Engineer: The target is a glutaredoxin from a Spirochaetota bacterium: MEQSTFDINEITYYKSKICPKCIPASRFLKKLKEDYPGVKVNEVEILFHMKVVKEAGIHSIPVIEAAGKRFYKAPTREEFLPLIGIKA

The starting binder is a nanobody: QVQLQESGGGLVQAGGSLRLSCAASGGISSVNAMAWFRQAPGKAREFAAGIIPSIGSTDYEDSVKGRFTISRDNAKNTMYLQMNSLKPEDTAVYYCAAIGFDGDGPVGSPEYFYYWGKGTQVTVSS

Predicted structure:
């Protein structure tokens, strides 16, 4: 269906709740969801999902992934919103 | 090293309940998380439920959310999995795991490790 080709606002977030470096990325995504309630974030706790993490080639955390692009820290909204189909 | 002993498996009818236990002993101060994985016949071992005791955080595979509850008794170093509304597709060997996480992101490195129990069989008949 054409609907699936327009679901570009899905985000995958590789992190751990015991990872201090993840805090700024988590805050960015929390604020994003508050400002744009239709945004879906697929959170992956790496401690429980080692196979998926290895298969995805994740070598450090945090990783925010959208539209095939990966960020290793909180991105700016200017660079991120267009990737998920939201005008800045 | 960490030693894990599971108990509480068995045969139960669909819709029924079981409570699994995992007693941990040994070098448990190096463990960051504990989890239940399960392996159905002919399938890979897959995550079911996990807990990070230091912050009380829990996580669940989508297929068990709302039916399974993981908990931990810190005084006994024992983790529990309460399994309600069991379905035949929940039939599996359930493994207790203790998980260590060393450094900033040891994915694909030797500091990322699991300790495993021997497993306990859960069989859900229709």
């Amino acid at each position: 269906m054409e609907q699936s080709t327009f679901d570009i606002n899905e985000i995958t977030y590789y992190k751990s709740k015991i990872c201090p470096k993840c805090i700024p990325a988590s805050r960015f995504l929390k604020k994003l969801k508050e400002d744009y309630p239709g945004v879906k974030v697929n959170e992956v706790e790496i401690l429980f999902h080692m196979k998926v993490v290895k298969e995805a080639g994740i070598h450090s955390i945090p990783v925010i992934e959208a539209a095939g692009k990966r960020f290793y820290k909180a991105p700016t909204r200017e660079e991120f919103l267009p990737l998920i189909g939201i005008k800045a | 090293q960490v030693q894990l002993q599971e108990s509480g498996g068995g045969l139960v009818q669909a819709g029924g309940s079981l409570r699994l236990s995992c007693a941990a002993s040994g070098g448990i101060s190096s463990v960051n998380a504990m989890a239940w994985f399960r392996q159905a016949p002919g399938k890979a071992r897959e995550f079911a439920a996990g807990i990070i005791p230091s912050i009380g955080s829990t996580d669940y595979e989508d297929s068990v959310k709302g039916r399974f509850t993981i908990s931990r008794d810190n005084a006994k170093n024992t983790m529990y999995l309460q399994m309600n509304s069991l379905k035949p597709e929940d039939t599996a060997v359930y493994y207790c795991a203790a998980i260590g996480f060393d450094g900033d992101g040891p994915v694909g490195s030797p500091e990322y490790f699991y300790y495993w129990g021997k497993g306990t069989q859960v069989t859900v008949s229709s």

Where do they meet?

Analyst: At the target's helical Ile46, Leu47, Phe48 and Met50, and nearby loops bearing Lys17, Ile18 and His59 to Ile61. Numbering is sequential along each chain, not an antibody scheme. Every structure and binding effect here is computed, not measured.

Engineer: How would you describe the impact of the binder substitution Tyr114Phe?

Analyst: Negative, most likely. In CDR3, Tyr114 hydrogen-bonds to the target's Leu47 backbone and rests against Met50. Phenylalanine lacks the hydroxyl, suggesting that bond matters, though the variant has no reliable pose.

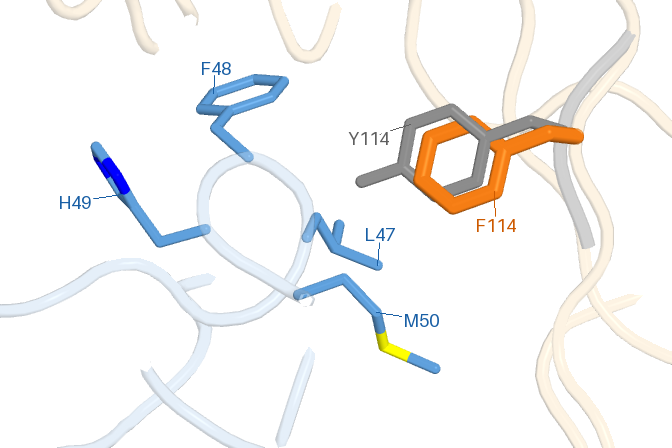
Tyr114Phe overlaid on the earlier pose, with the old side chain gray, the new one orange and target Leu47 to Met50 blue. Dashes in these pictures mark polar contacts in a single prediction; the text follows the consensus of the predictions, so the two can differ.

Engineer: Does the Pro110Ile variant hold the target more tightly?

Analyst: Yes, by prediction, and it becomes the current lead. Neither residue makes steady target contact from this CDR3 position, so the contacts leave the gain unexplained.

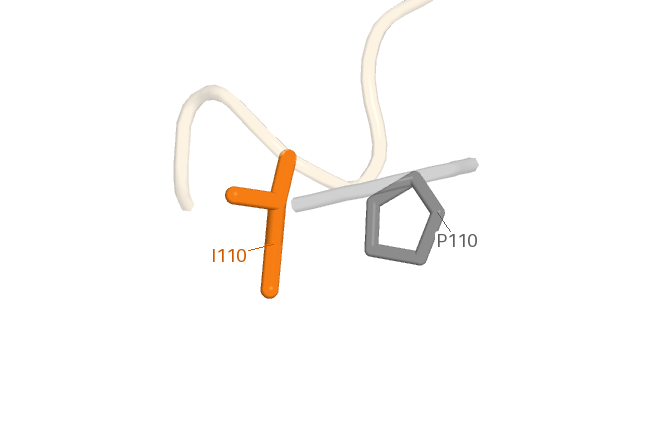
Pro110Ile, with no target residue close enough to draw.

Engineer: What's the effect of Gly105Phe?

Analyst: Negative, and strongly so in the prediction. Gly105 has no stable target contact, and the variant's placement is uncertain. CDR3 may need glycine's flexibility here.

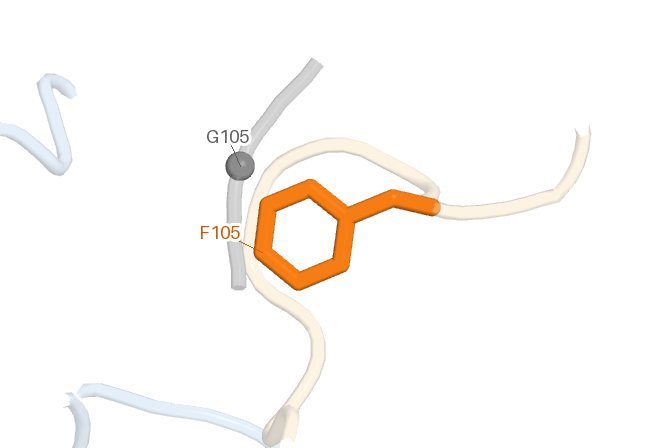
Gly105Phe overlaid on the earlier pose, with no target residue nearby.

Engineer: Does Phe101Arg improve or worsen binding?

Analyst: It is predicted to worsen it greatly. CDR3's Phe101 lies against the target's Ile18 and Leu47. No dependable pose emerges for arginine, whose charge probably suits that greasy surface poorly.

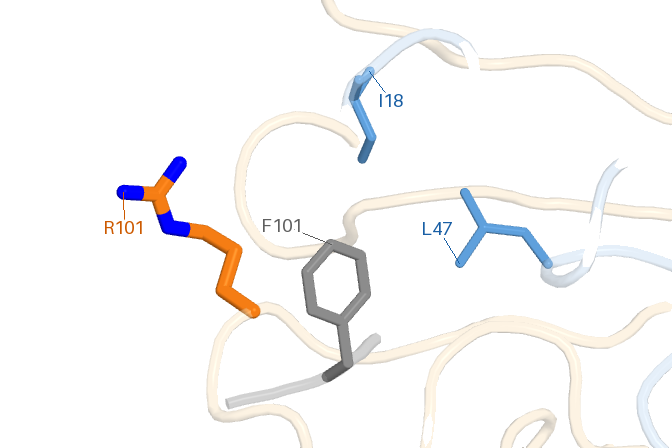
Phe101Arg overlaid on the earlier pose beside target Ile18 and Leu47.

Engineer: How does Ile99Phe alter recognition of the target?

Analyst: Modelled recognition worsens. Ile99 in CDR3 nestles against target Leu47 and Phe48, whereas phenylalanine only grazes Leu47 and Met50. Binder Ile110 gains contact with target His59 and Ser60, but binder Tyr114 loses its hydrogen bond. The ring seems to fit poorly.

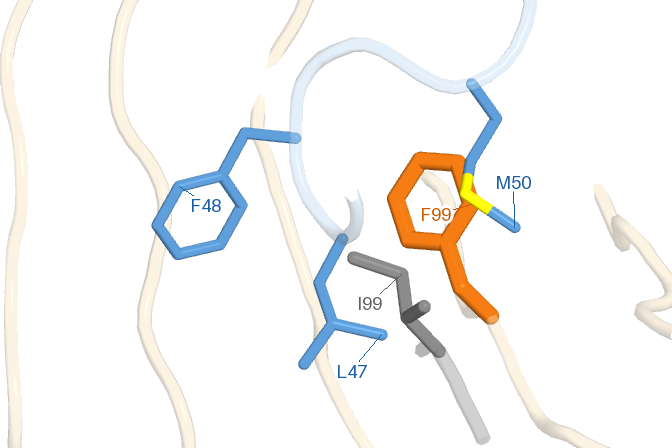
Ile99Phe beside target Leu47, Phe48 and Met50.

Engineer: Do Ser109Arg and Tyr112Leu together reduce affinity?

Analyst: No, they raise predicted affinity, and both enter the current lead. In CDR3, Arg109 brushes target His59, where serine had no steady contact. Leu112 meets target Leu47 and Met50, where tyrosine met Ile46 and Met50. Binder Phe101 adds target Ile46, while Ile110 forms a backbone-to-backbone hydrogen bond with His59 and leans on Ser60. Neither substitution can be credited alone.

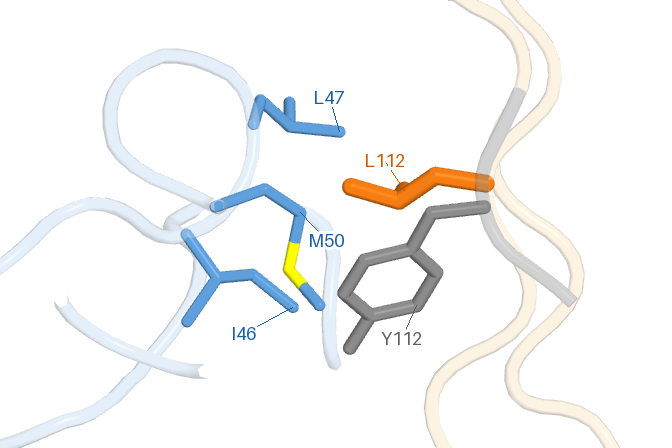
Tyr112Leu beside target Ile46, Leu47 and Met50.

Engineer: What impact does Ser54Val have?

Analyst: Negligible, most likely, so the current lead stands. Both residues merely skim target Ile18 from CDR2, probably too lightly for added hydrophobicity to help.

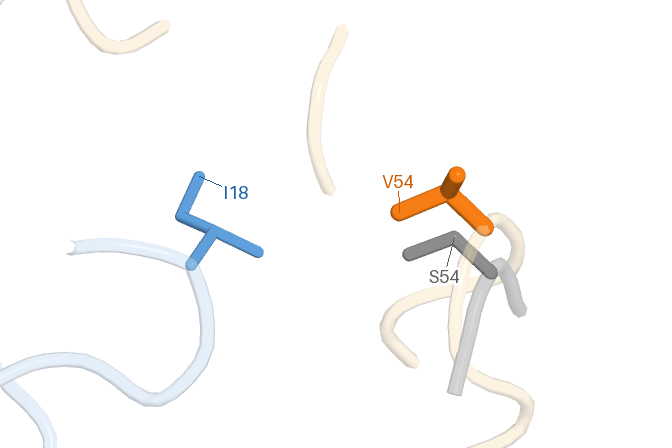
Ser54Val beside target Ile18.

Engineer: Does Ser57Asn with Val107Ala tighten the grip?

Analyst: Seemingly not; the predicted grip stays similar, and neither is kept. In CDR2, asparagine replaces serine's hydrogen bond to target Lys17 with simple packing. In CDR3, Ala107 gains a backbone hydrogen bond to target Lys21, where valine had no steady contact. These changes may offset each other.

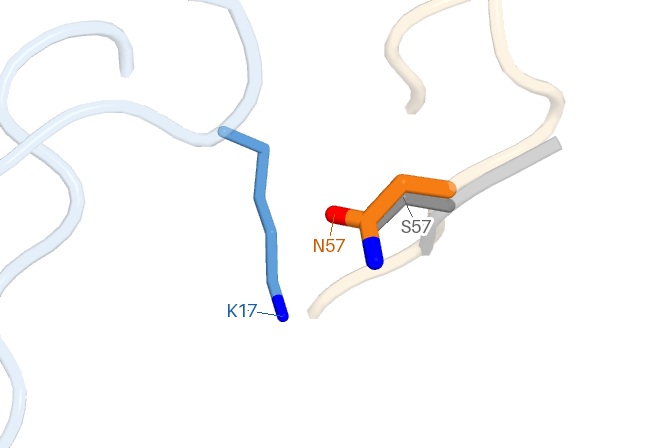
Ser57Asn beside target Lys17.

Engineer: And Tyr114Pro?

Analyst: Negative, with a large predicted loss and no trustworthy pose. Proline cannot supply tyrosine's hydrogen bond to the target's Leu47 backbone, and may also distort CDR3.

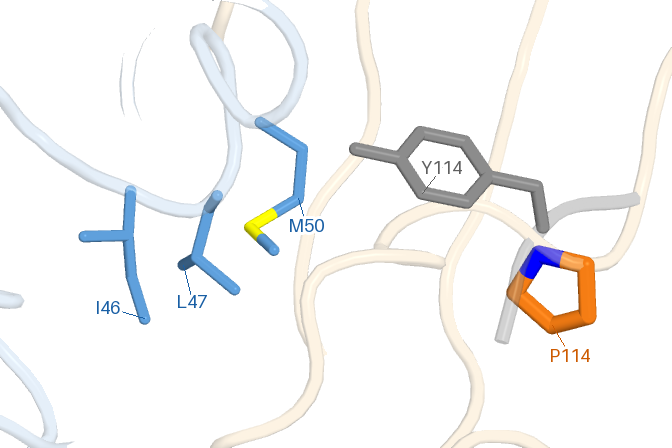
Tyr114Pro overlaid on the earlier pose beside target Ile46, Leu47 and Met50.

Engineer: Does Asp59Asn with Tyr114Asp improve or worsen binding?

Analyst: The pair is expected to worsen it sharply, and its pose is unresolved. In the current lead, CDR2's Asp59 lies against target Phe48. Aspartate at 114 cannot reproduce tyrosine's reach or hydrogen-bond donor, which fits the earlier losses there, but the two effects cannot be separated.

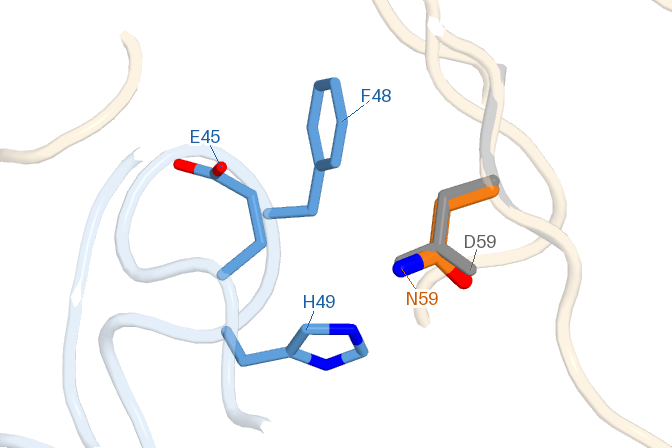
Asp59Asn overlaid on the earlier pose beside target Glu45, Phe48 and His49.

Engineer: How does Phe101Leu alter recognition?

Analyst: Predicted recognition improves, making this the current lead. Phenylalanine touches target Ile18, Ile46, Leu47 and Ile61, while leucine keeps just Ile18 and Leu47. Fewer contacts don't explain a gain, but a smaller, still hydrophobic side chain may settle more comfortably.

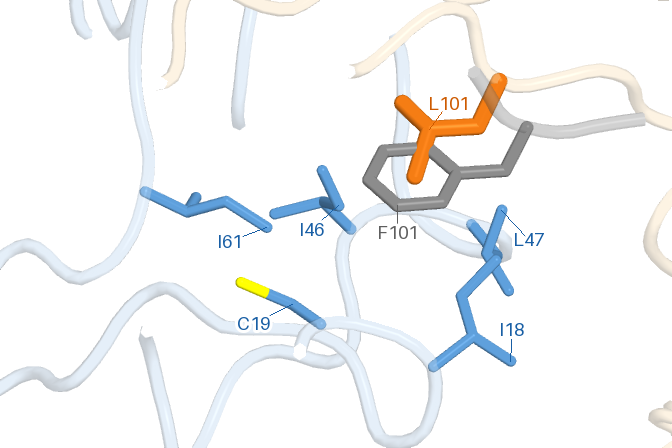
Phe101Leu among target Ile18, Cys19, Ile46, Leu47 and Ile61.

Engineer: Does Ser57Arg reduce affinity?

Analyst: Yes, computed affinity drops steeply. Serine's hydrogen bond to target Lys17 gives way to a positive charge pressed against that lysine, which probably repels it. The binder's framework Phe47 also loses target His49.

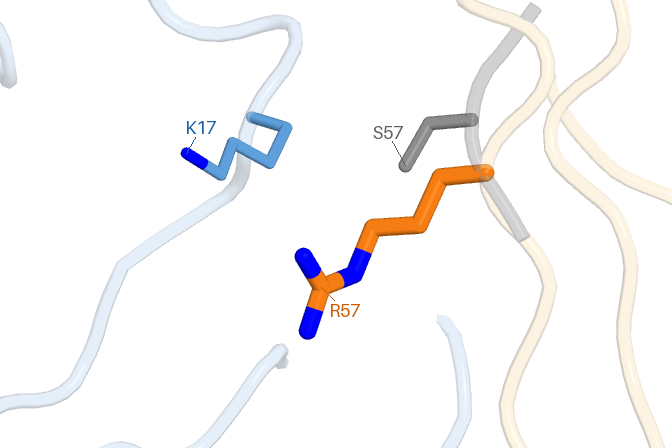
Ser57Arg beside target Lys17.

Engineer: How would you describe the impact of Ile28Thr?

Analyst: Negligible, most likely, and it is not kept. Neither side chain engages the target steadily from this CDR1 position.

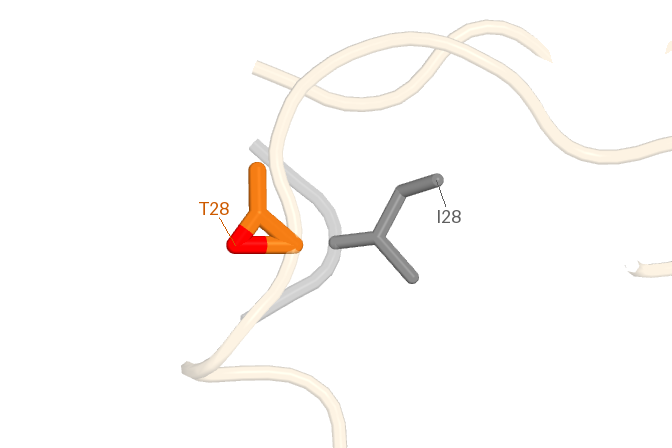
Ile28Thr, with no target residue close enough to draw.

Engineer: Does Ala35Tyr hold on more tightly?

Analyst: Seemingly not; the modelled grip loosens greatly. Ala35 in CDR1 sits against target Phe48. Tyrosine instead hydrogen-bonds to the Leu47 backbone and contacts Leu47 and Met50, but the pose shifts. Binder Ala33 loses target Phe48, and binder Phe47 loses both Phe48 and His49. Tyrosine probably fills space that Phe48 needs.

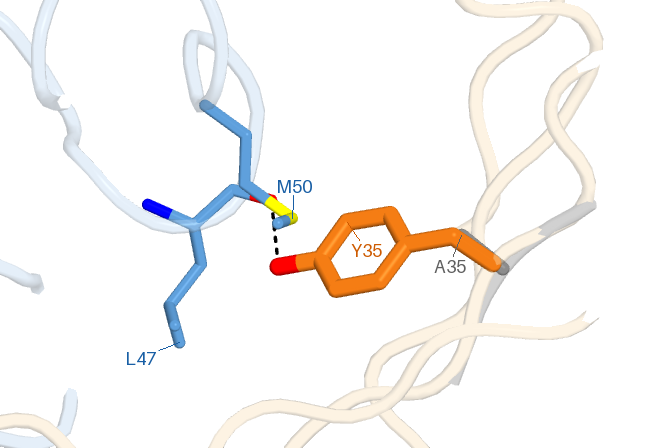
Ala35Tyr beside target Leu47 and Met50, with the old binder overlaid on the new pose.

Engineer: What about Ser57Thr with Ile99Phe?

Analyst: Negative, heavily so by prediction, with no convincing pose. The original residues bond to target Lys17 and pack against Leu47 and Phe48, respectively. Ile99Phe was already unfavorable in an earlier design, but threonine's share is unknown.

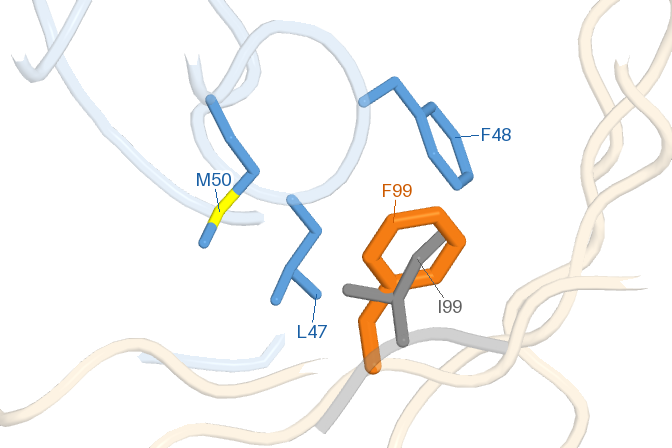
Ile99Phe beside target Leu47, Phe48 and Met50.

Engineer: Does Gly103Leu improve or worsen binding?

Analyst: It improves predicted binding and joins the current lead. Glycine makes no steady contact, whereas leucine reaches from CDR3 to target Cys19 and Ile61. Covering that nonpolar patch apparently outweighs binder Leu112 losing target Ile46.

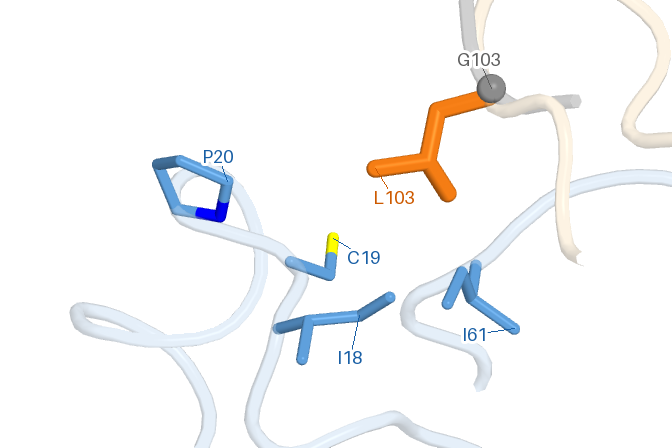
Gly103Leu among target Ile18, Cys19, Pro20 and Ile61.

Engineer: How does Val107Thr alter recognition?

Analyst: Computed recognition is essentially unchanged, so valine stays. Unlike valine, threonine lightly touches target Lys21 and Ser60. Binder Pro106 and Gly108 gain backbone hydrogen bonds to target Lys21 and Ile61, and Ile110 reaches Ile46. However, binder Arg109 loses its hydrogen bond and packing with target His59, perhaps cancelling those gains.

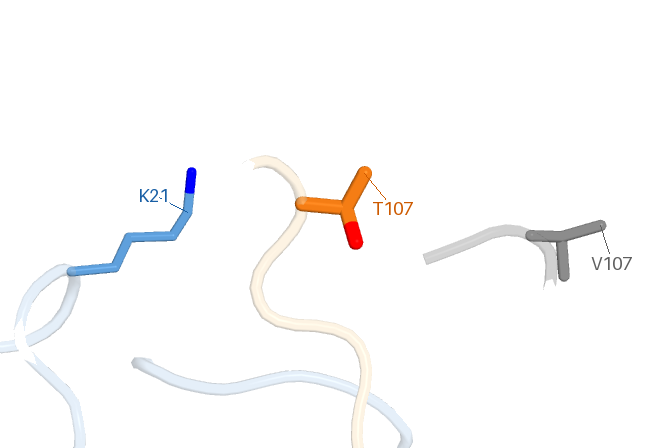
Val107Thr beside target Lys21, with the old binder overlaid on the new pose.

Engineer: Do Ala35Met and Ile51Trp together reduce affinity?

Analyst: Yes, predicted affinity falls a long way. Met35 still contacts target Phe48, and CDR2's Trp51 only grazes it, as isoleucine did. Binder Ile99 gains target Met50, but Ala33 and Ile99 lose Phe48, and Leu112 loses Leu47. Added bulk probably disturbs the pocket, though neither substitution is isolated.

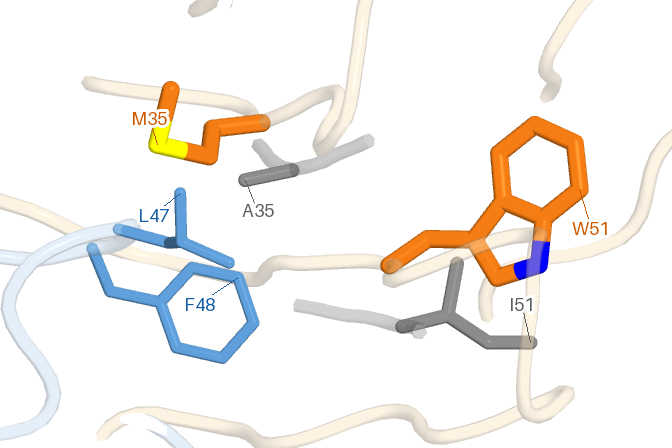
Ala35Met and Ile51Trp beside target Leu47 and Phe48.

Engineer: Which design is best overall?

Analyst: The one carrying Phe101Leu, Gly103Leu, Ser109Arg, Pro110Ile and Tyr112Leu, all in CDR3. It is predicted to bind far better than the start, with a confidently modelled interface.

Its sequence is: QVQLQESGGGLVQAGGSLRLSCAASGGISSVNAMAWFRQAPGKAREFAAGIIPSIGSTDYEDSVKGRFTISRDNAKNTMYLQMNSLKPEDTAVYYCAAIGLDLDGPVGRIELFYYWGKGTQVTVSS

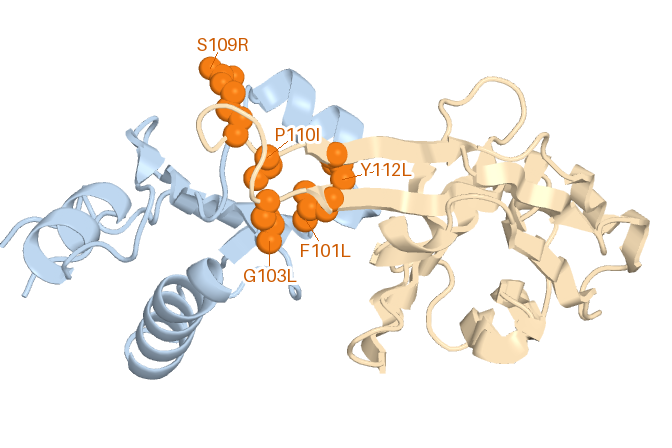
The final complex, with the target pale blue, the binder pale orange and substituted side chains as orange spheres.

Engineer: What does this target want from a binder?

Analyst: The predictions favor a close hydrophobic fit around its Leu47 and Phe48. On the binder, that means small Ala33 and Ala35, with Phe47, Ile52 and Ile99 alongside, and Tyr114's hydroxyl available to the target's Leu47 backbone.

They favor leucines at binder positions 101, 103 and 112, covering the target's Ile18, Cys19, Ile61 and Met50. At the edges, binder Ser57 offers a small, neutral hydrogen-bonding partner to target Lys17, while Arg109 and Ile110 engage the His59 loop, with Ile110 bonding through its backbone.

They disfavor bulk at binder position 35, phenylalanine at 99 or 105, arginine at 57 or 101, and replacing Tyr114. New contacts seem to offer little when they displace those holding the target's Leu47 and Phe48.